Target, dihydropteroate synthase from Thermoanaerobacteraceae (possibly a single domain of it): MKSEILKIDNLSEAKNELKKLNIEDVSVAIMASKAVFCVIKLKDVHPAAANIIKQEMLALGGEAAVERGCINMSIEKSQVVIMGTLKQYLKLLSKLKMQSGYFGLDIVIKEISEKIEPLLN

Starting binder, a 122-residue nanobody (VHH): EVQLVESGGGLVQPGGSLRLSCAASGFQLDLYLISWVRQAPGKGLEWIGRITITGYLHYNPSLKSLVTISRDNSKNTLYLQMNSLRAEDTATYYCARRDLYDAIVGKGFDIWGQGTTVTVSS

Structure prediction before any mutation:
């Protein structure tokens, strides 16, 4: 038995690796987004939006770090560090769209979309 | 209520131009992938192009010289500009919505408009 660490930076690279296993294209499409990981830092996020991002990302099995004052609204703006797979980001965007008219979440959605778009090829 | 409503169709002479509109209600249009699709009488669906959340445009290569897609976020409206129209461009034109994840995994469109009919005839 042998092993190696793969460096997979985008959806195309993920799909290429998975196709080597003789997996059907539909299954490759579903799995590939789980093999791409990234960390996104957002700046100047409204504390309510930061809390929403953290709760939704945690529910998806990812993570988000927010500044201490977000819980009690003692700060006006927070940095947010989001950590997760491409699939988790895609599902996060779907969740945030349901609240997009509040706390600048439409801007957050557009920023995250812009950062992950190159990863989609 | 989530809706897409196309308008601007009609009769146009060969060589003419037409601009179609797709008005969205119940959701923000620029948070989804939105496509234009057409169906000529008795034919299957033909994808024309799409605009992404970030505003990037993708076109069907066979149609890219004839069409331009644009979006006006303040009006929550998508446009299709068609030029140098030919008889074979006679079709019902639809706009359709798809979430980004659904596109990645190969799922179809979840919201369609009712369509607007373009007839190119002398």
């Amino acid at each position: 038995m042998k092993s190696e660490i793969l460096k997979i930076d985008n959806l195309s690279e993920a799909k290429n690796e998975l196709k080597k296993l003789n997996i059907e294209d539909v299954s490759v499409a579903i799995m590939a987004s789980k093999a791409v990981f990234c960390v996104i830092k957002l700046k100047d996020v409204h504390p309510a939006a930061a809390n929403i991002i953290k709760q939704e990302m945690l529910a998806l099995g990812g993570e988000a770090a927010v500044e201490r004052g977000c819980i009690n609204m003692s700060i006006e703006k927070s940095q947010v560090v989001i950590m997760g797979t491409l699939k988790q980001y895609l599902k996060l965007l779907s969740k945030l769209k349901m609240q997009s008219g509040y706390f600048g979440l439409d801007i957050v959605i557009k920023e995250i979309s812009e950062k992950i778009e190159p990863l989609l090829n | 209520e989530v809706q897409l409503v196309e308008s601007g169709g009609g009769l146009v002479q060969p060589g003419g131009s037409l601009r179609l509109s797709c008005a969205a209600s119940g959701f923000q249009l620029d948070l989804y992938l939105i496509s234009w699709v057409r169906q000529a009488p008795g034919k299957g669906l033909e994808w024309i192009g799409r605009i992404t959340i970030t505003g990037y445009l993708h076109y069907n290569p066979s149609l890219k010289s004839l069409v331009t897609i644009s979006r006006d976020n303040s009006k929550n409206t998508l446009y299709l500009q068609m030029n140098s129209l030919r008889a074979e461009d006679t079709a019902t034109y639809y706009c359709a919505r798809r979430d980004l994840y659904d596109a990645i995994v190969g799922k179809g469109f979840d919201i369609w408009g009712q369509g607007t009919t373009v007839t190119v005839s002398s």

The site was almost entirely helical. It included the target's hydrophobic L11, I30, L90 and L120, its basic K97 and K110, and its acidic D106, E114 and E117, with S100 in a loop. In the starting binder, CDR1 lay against target K97 and K110, and CDR2 against S113, E114 and E117. CDR3 covered the hydrophobic residues and also reached target S94 and K97. Residues are numbered sequentially along each chain, without an antibody numbering scheme.

All structures and binding effects described here were computed, not measured. Each variant was made from, and compared with, the best design at that point, called the parent.

The Y32Q mutation in CDR1 seemed to hurt predicted binding severely. In the parent, binder Y32 rested against target K97, whereas the variant could not be placed reliably on the target. An aromatic ring offers a broad surface to the long lysine side chain, and the flexible, polar glutamine probably could not replace it. The starting design remained the parent.

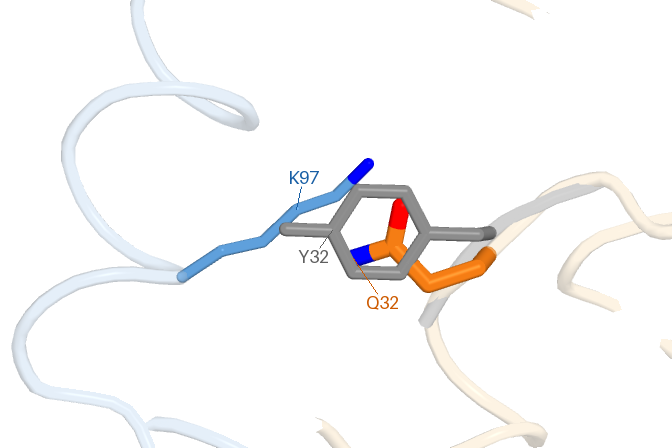
Y32Q laid onto the parent's pose beside target K97, with the old side chain in gray, the new one in orange and the target in blue. Each close-up shows one of several predicted models, with close polar atoms joined by dashes; a bond that most other predictions lack is treated as absent in the text.

For the I104V variant, in CDR3, predicted binding improved. Binder I104 had touched target L11 and L120; valine, shorter by a methylene group, kept L120 and met L90 in place of L11. Hydrophobic contact with L90 may have seated the loop more favorably. This variant became the parent.

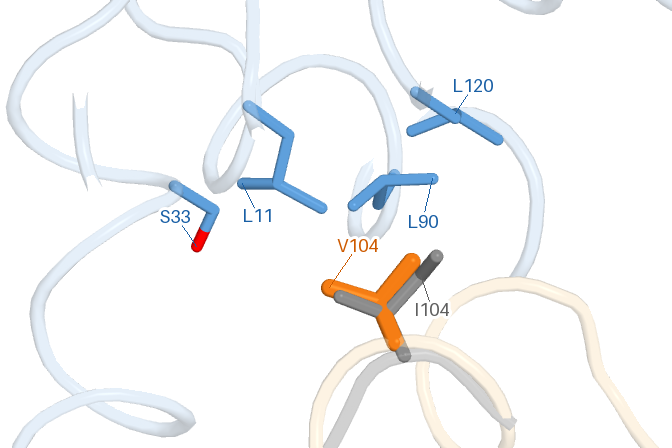
I104V with target L11, S33, L90 and L120.

In a word, the prediction for I53Y in CDR2 was worse. Tyrosine lay against target S113 as isoleucine had, but the neighboring binder T54 lost its own contact with S113. Farther away, binder Q28 lost its hydrogen bond to target S100, and V104 exchanged target L120 for L11. The larger ring may have fitted poorly against the helix and shifted the binder. I53 was retained.

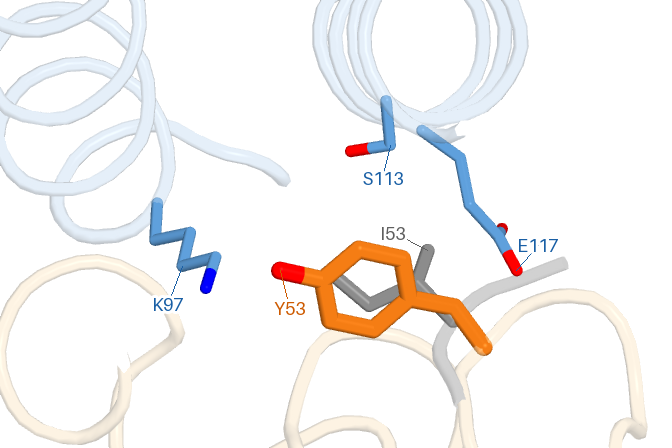
I53Y with target K97, S113 and E117.

The predicted affinity conferred by L31Q in CDR1 roughly equaled that of the parent. Glutamine preserved the backbone hydrogen bond to target K97 and the packing against K97 and I109, and it added hydrogen bonds to S100 and D106. These may only have repaid the cost of removing water from the amide. The mutation was not carried forward.

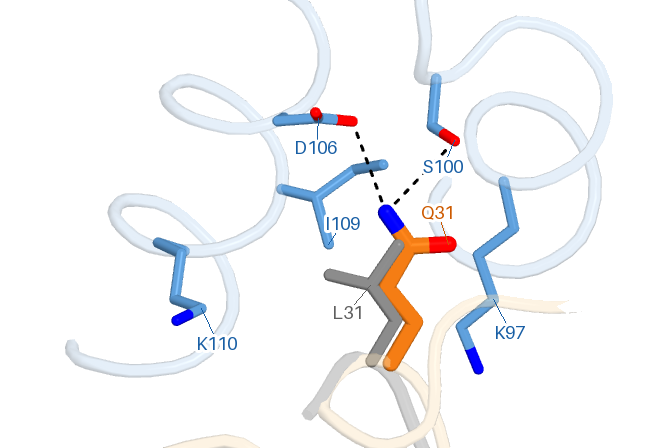
L31Q with target K97, S100, D106, I109 and K110.

The computed change in binding for V104F was negligible. Phenylalanine kept valine's contacts with target L90 and L120 and extended to L11, A29 and S33. Meanwhile, binder Q28 lost its hydrogen bond to target S100, and Y101 no longer touched target K87. The hydrophobic patch apparently had room for a ring, but covering more of it brought no net gain. Valine stayed.

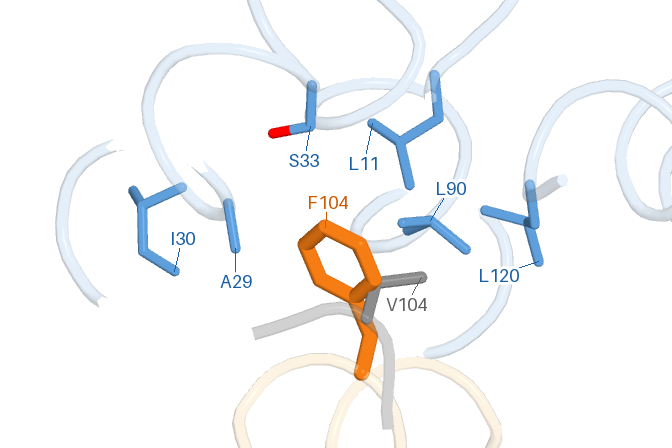
V104F with target L11, A29, I30, S33, L90 and L120.

With L31I in CDR1 and T52Y in CDR2 together, the modelled affinity stayed about where it was. Binder I31 reproduced leucine's contacts with target K97 and I109, including the backbone hydrogen bond to K97. Binder T52 had formed a hydrogen bond to target E117 in the parent, and tyrosine packed against that glutamate instead. The bond from binder Q28 to target S100 was lost. The pair appeared to be tolerated, although opposing effects could not be excluded, and neither mutation was kept.

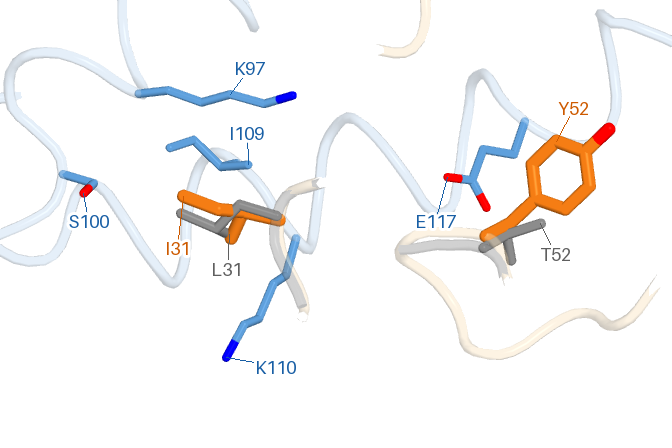
L31I and T52Y with target K97, S100, I109, K110 and E117.

The T52N mutation seemed to do little to predicted binding. Asparagine, like threonine, can donate a hydrogen bond to a carboxylate, and it maintained the bond to target E117, which probably explained the similar result. Elsewhere, binder I53 gained contact with target K110, while V104 lost contact with target L120. The parent was unchanged.

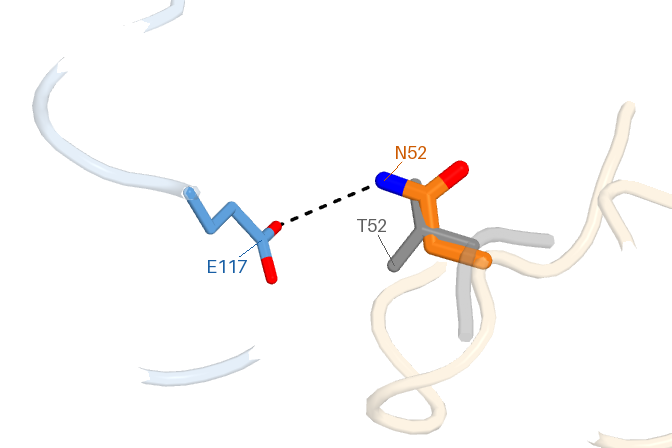
T52N with target E117.

For the variant combining I53W in CDR2 with Y101L in CDR3, predicted binding deteriorated sharply. In the parent, binder I53 touched target S113, and Y101 spread across target K87, L90 and K91. No dependable binding arrangement emerged for the variant. Tryptophan may have crowded the helix, in line with I53Y, and leucine may have been too small to replace the tyrosine, but the two effects could not be separated. Both mutations were dropped.

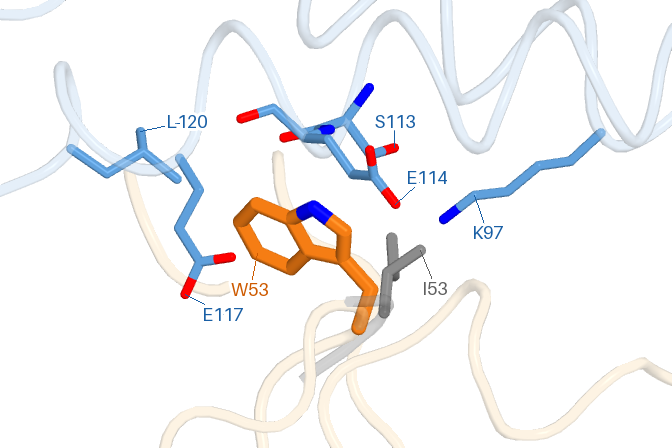
I53W with target K97, S113, E114, E117 and L120.

The predicted effect of H58Y in CDR2 was best summed up as neutral. Binder H58 had no consistent contact with the target, and tyrosine only grazed target E117. Binder V104 again lost contact with target L120. Position 58 was probably too peripheral for this exchange to matter, and histidine was retained.

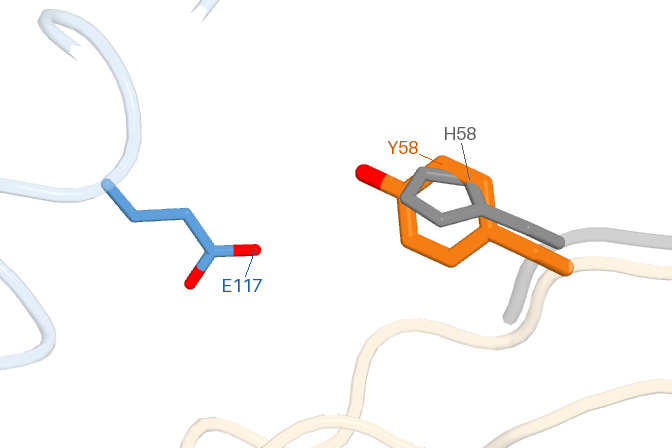
H58Y with target E117.

The affinity predicted for T54D in CDR2 trailed far behind that of the parent. Binder T54 had been nestled against target S113, E114 and E117, with both backbone and side-chain hydrogen bonds to E117. With aspartate, the binder's position on the target became uncertain. The likely cause was repulsion between the new carboxylate and the target glutamates. The mutation was discarded.

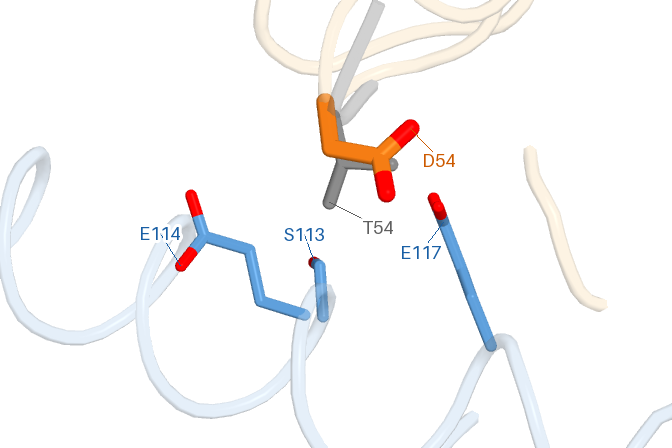
T54D with target S113, E114 and E117.

With D30E in CDR1, the expected affinity held roughly steady. Glutamate kept the salt bridge that aspartate had made with target K110 and added packing against that lysine. Its longer side chain also brought negative charge close to target D106, which may have offset the added contact. Binder V104 no longer reached target L120. D30 stayed in the parent.

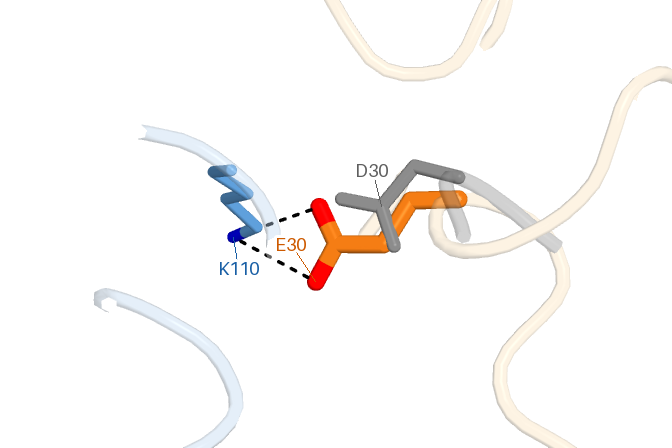
D30E with target K110.

The computed change in binding for T54A was an increase. Alanine gave up the side-chain hydrogen bond to target E117 and the contact with S113, but still lay against E114 and E117 and kept the backbone hydrogen bond to E117. New contacts formed from binder L31 to target D106, from I53 to K110 and from Y56 to E117, although binder Q28 lost its bond to S100.

The threonine hydroxyl was therefore apparently dispensable. Taken with T54D, the result suggested that a small, uncharged side chain let CDR2 settle against this acidic stretch of helix. The variant, carrying I104V and T54A, became the parent.

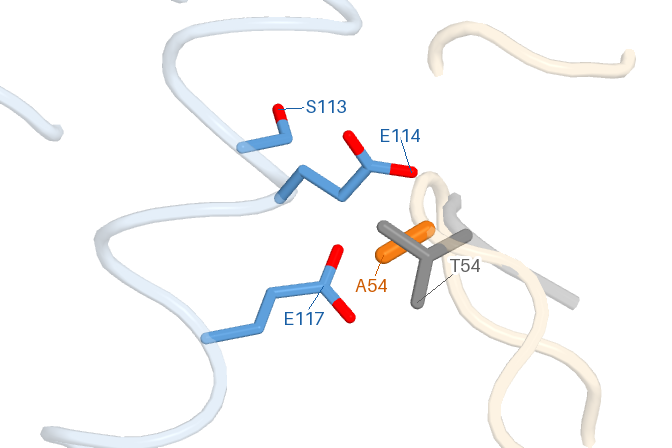
T54A with target S113, E114 and E117.

Pairing Y32A in CDR1 with D99I in CDR3 seemed to hurt predicted binding greatly. Both original residues had engaged target K97, Y32 through packing and D99 through a salt bridge, and D99 had also formed a hydrogen bond to target S94. The variant yielded no trustworthy model of the complex. Removing both the ring and the countercharge probably left K97 poorly accommodated. Because Y32Q alone had been very damaging, the cost of D99I itself remained unknown. Neither mutation was kept.

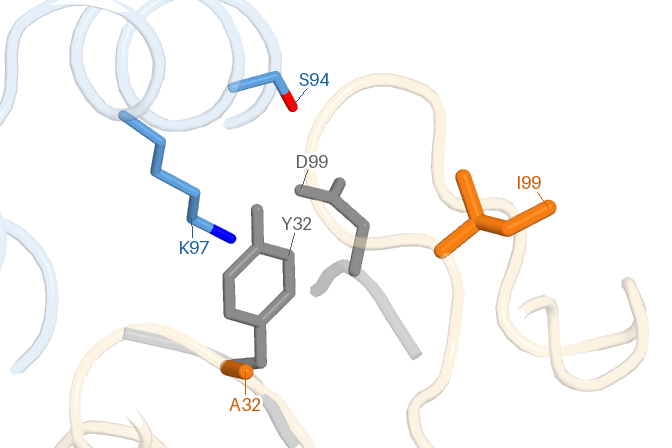
Y32A and D99I laid onto the parent's pose, with target S94 and K97.

For the Y56R variant, in CDR2, predicted binding persisted essentially unchanged. Tyrosine had rested on target E117 and P118. Arginine kept the P118 contact and formed a salt bridge with E117 and a hydrogen bond to the backbone of E114. However, binder A54 lost its packing against target E117, and L31 its contact with target D106. These losses, or the cost of desolvating the charged groups, may have cancelled the benefit. Y56 was retained.

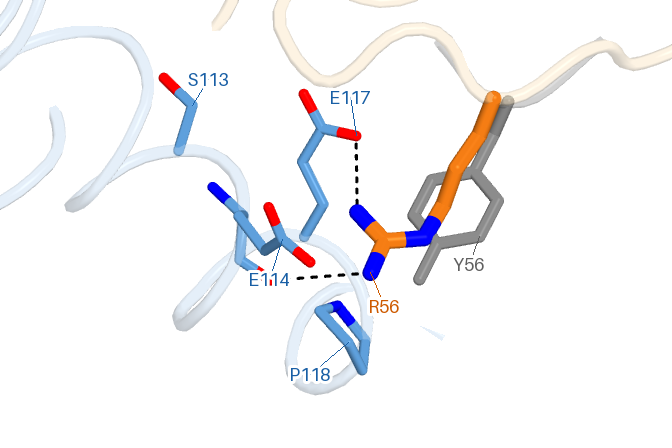
Y56R with target S113, E114, E117 and P118.

In a word, the prediction for Q28R with Y32W, both in CDR1, was better. In the parent, binder Q28 only brushed target S100, D106 and K110. Arginine packed against D106 and formed a salt bridge with it, despite approaching the like charge of K110. Tryptophan lay against target K97 as tyrosine had, and binder L31 lost its contact with D106. The new charge pair, the larger aromatic surface or both could have supplied the gain, as neither mutation was tested alone. Both were carried forward.

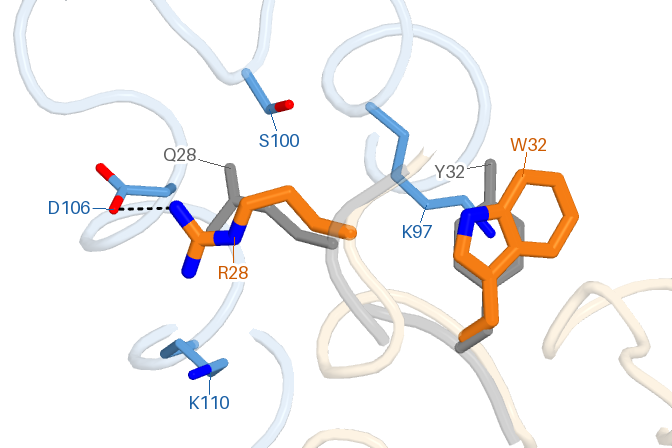
Q28R and Y32W with target K97, S100, D106 and K110.

The best design overall carried Q28R, Y32W, T54A and I104V. Its interface was modelled with confidence, and its predicted binding ranked far above that of the starting design.

Final binder: EVQLVESGGGLVQPGGSLRLSCAASGFRLDLWLISWVRQAPGKGLEWIGRITIAGYLHYNPSLKSLVTISRDNSKNTLYLQMNSLRAEDTATYYCARRDLYDAVVGKGFDIWGQGTTVTVSS

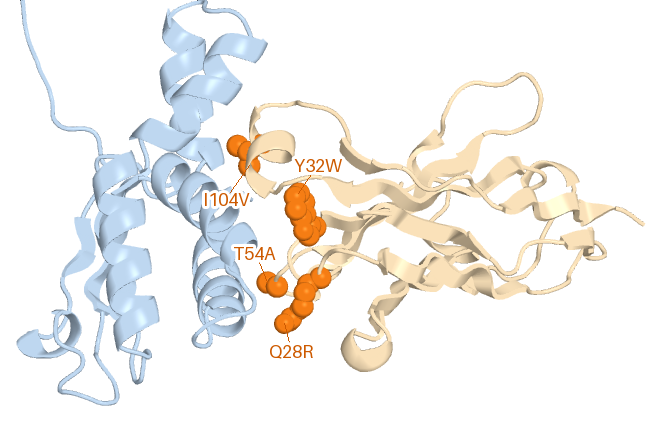
The whole final complex, with the target in pale blue, the binder in pale orange and the side chains changed by Q28R, Y32W, T54A and I104V as orange spheres.

Around target K97, the predictions favored an aromatic residue at binder position 32, accompanied by the D99 salt bridge and the backbone hydrogen bond from position 31, whose side chain tolerated substitution. Either acidic residue at binder position 30 paired with target K110. Arginine at 28, facing target D106, was favored in combination with W32.

On the hydrophobic patch, valine or phenylalanine at binder position 104, both of which reached target L90, ranked above isoleucine. Binder L100, Y101 and V105 supplied the surrounding packing, although none was mutated alone. Against target S113, E114 and E117, the predictions favored a small, uncharged residue at binder position 54 and isoleucine at 53, while positions 52, 56 and 58 accepted the alternatives tried.

The predictions argued against a negative charge at binder position 54, loss of the ring at 32 and a bulky aromatic at 53. They also showed that additional hydrogen bonds, salt bridges or packing did not reliably improve a design.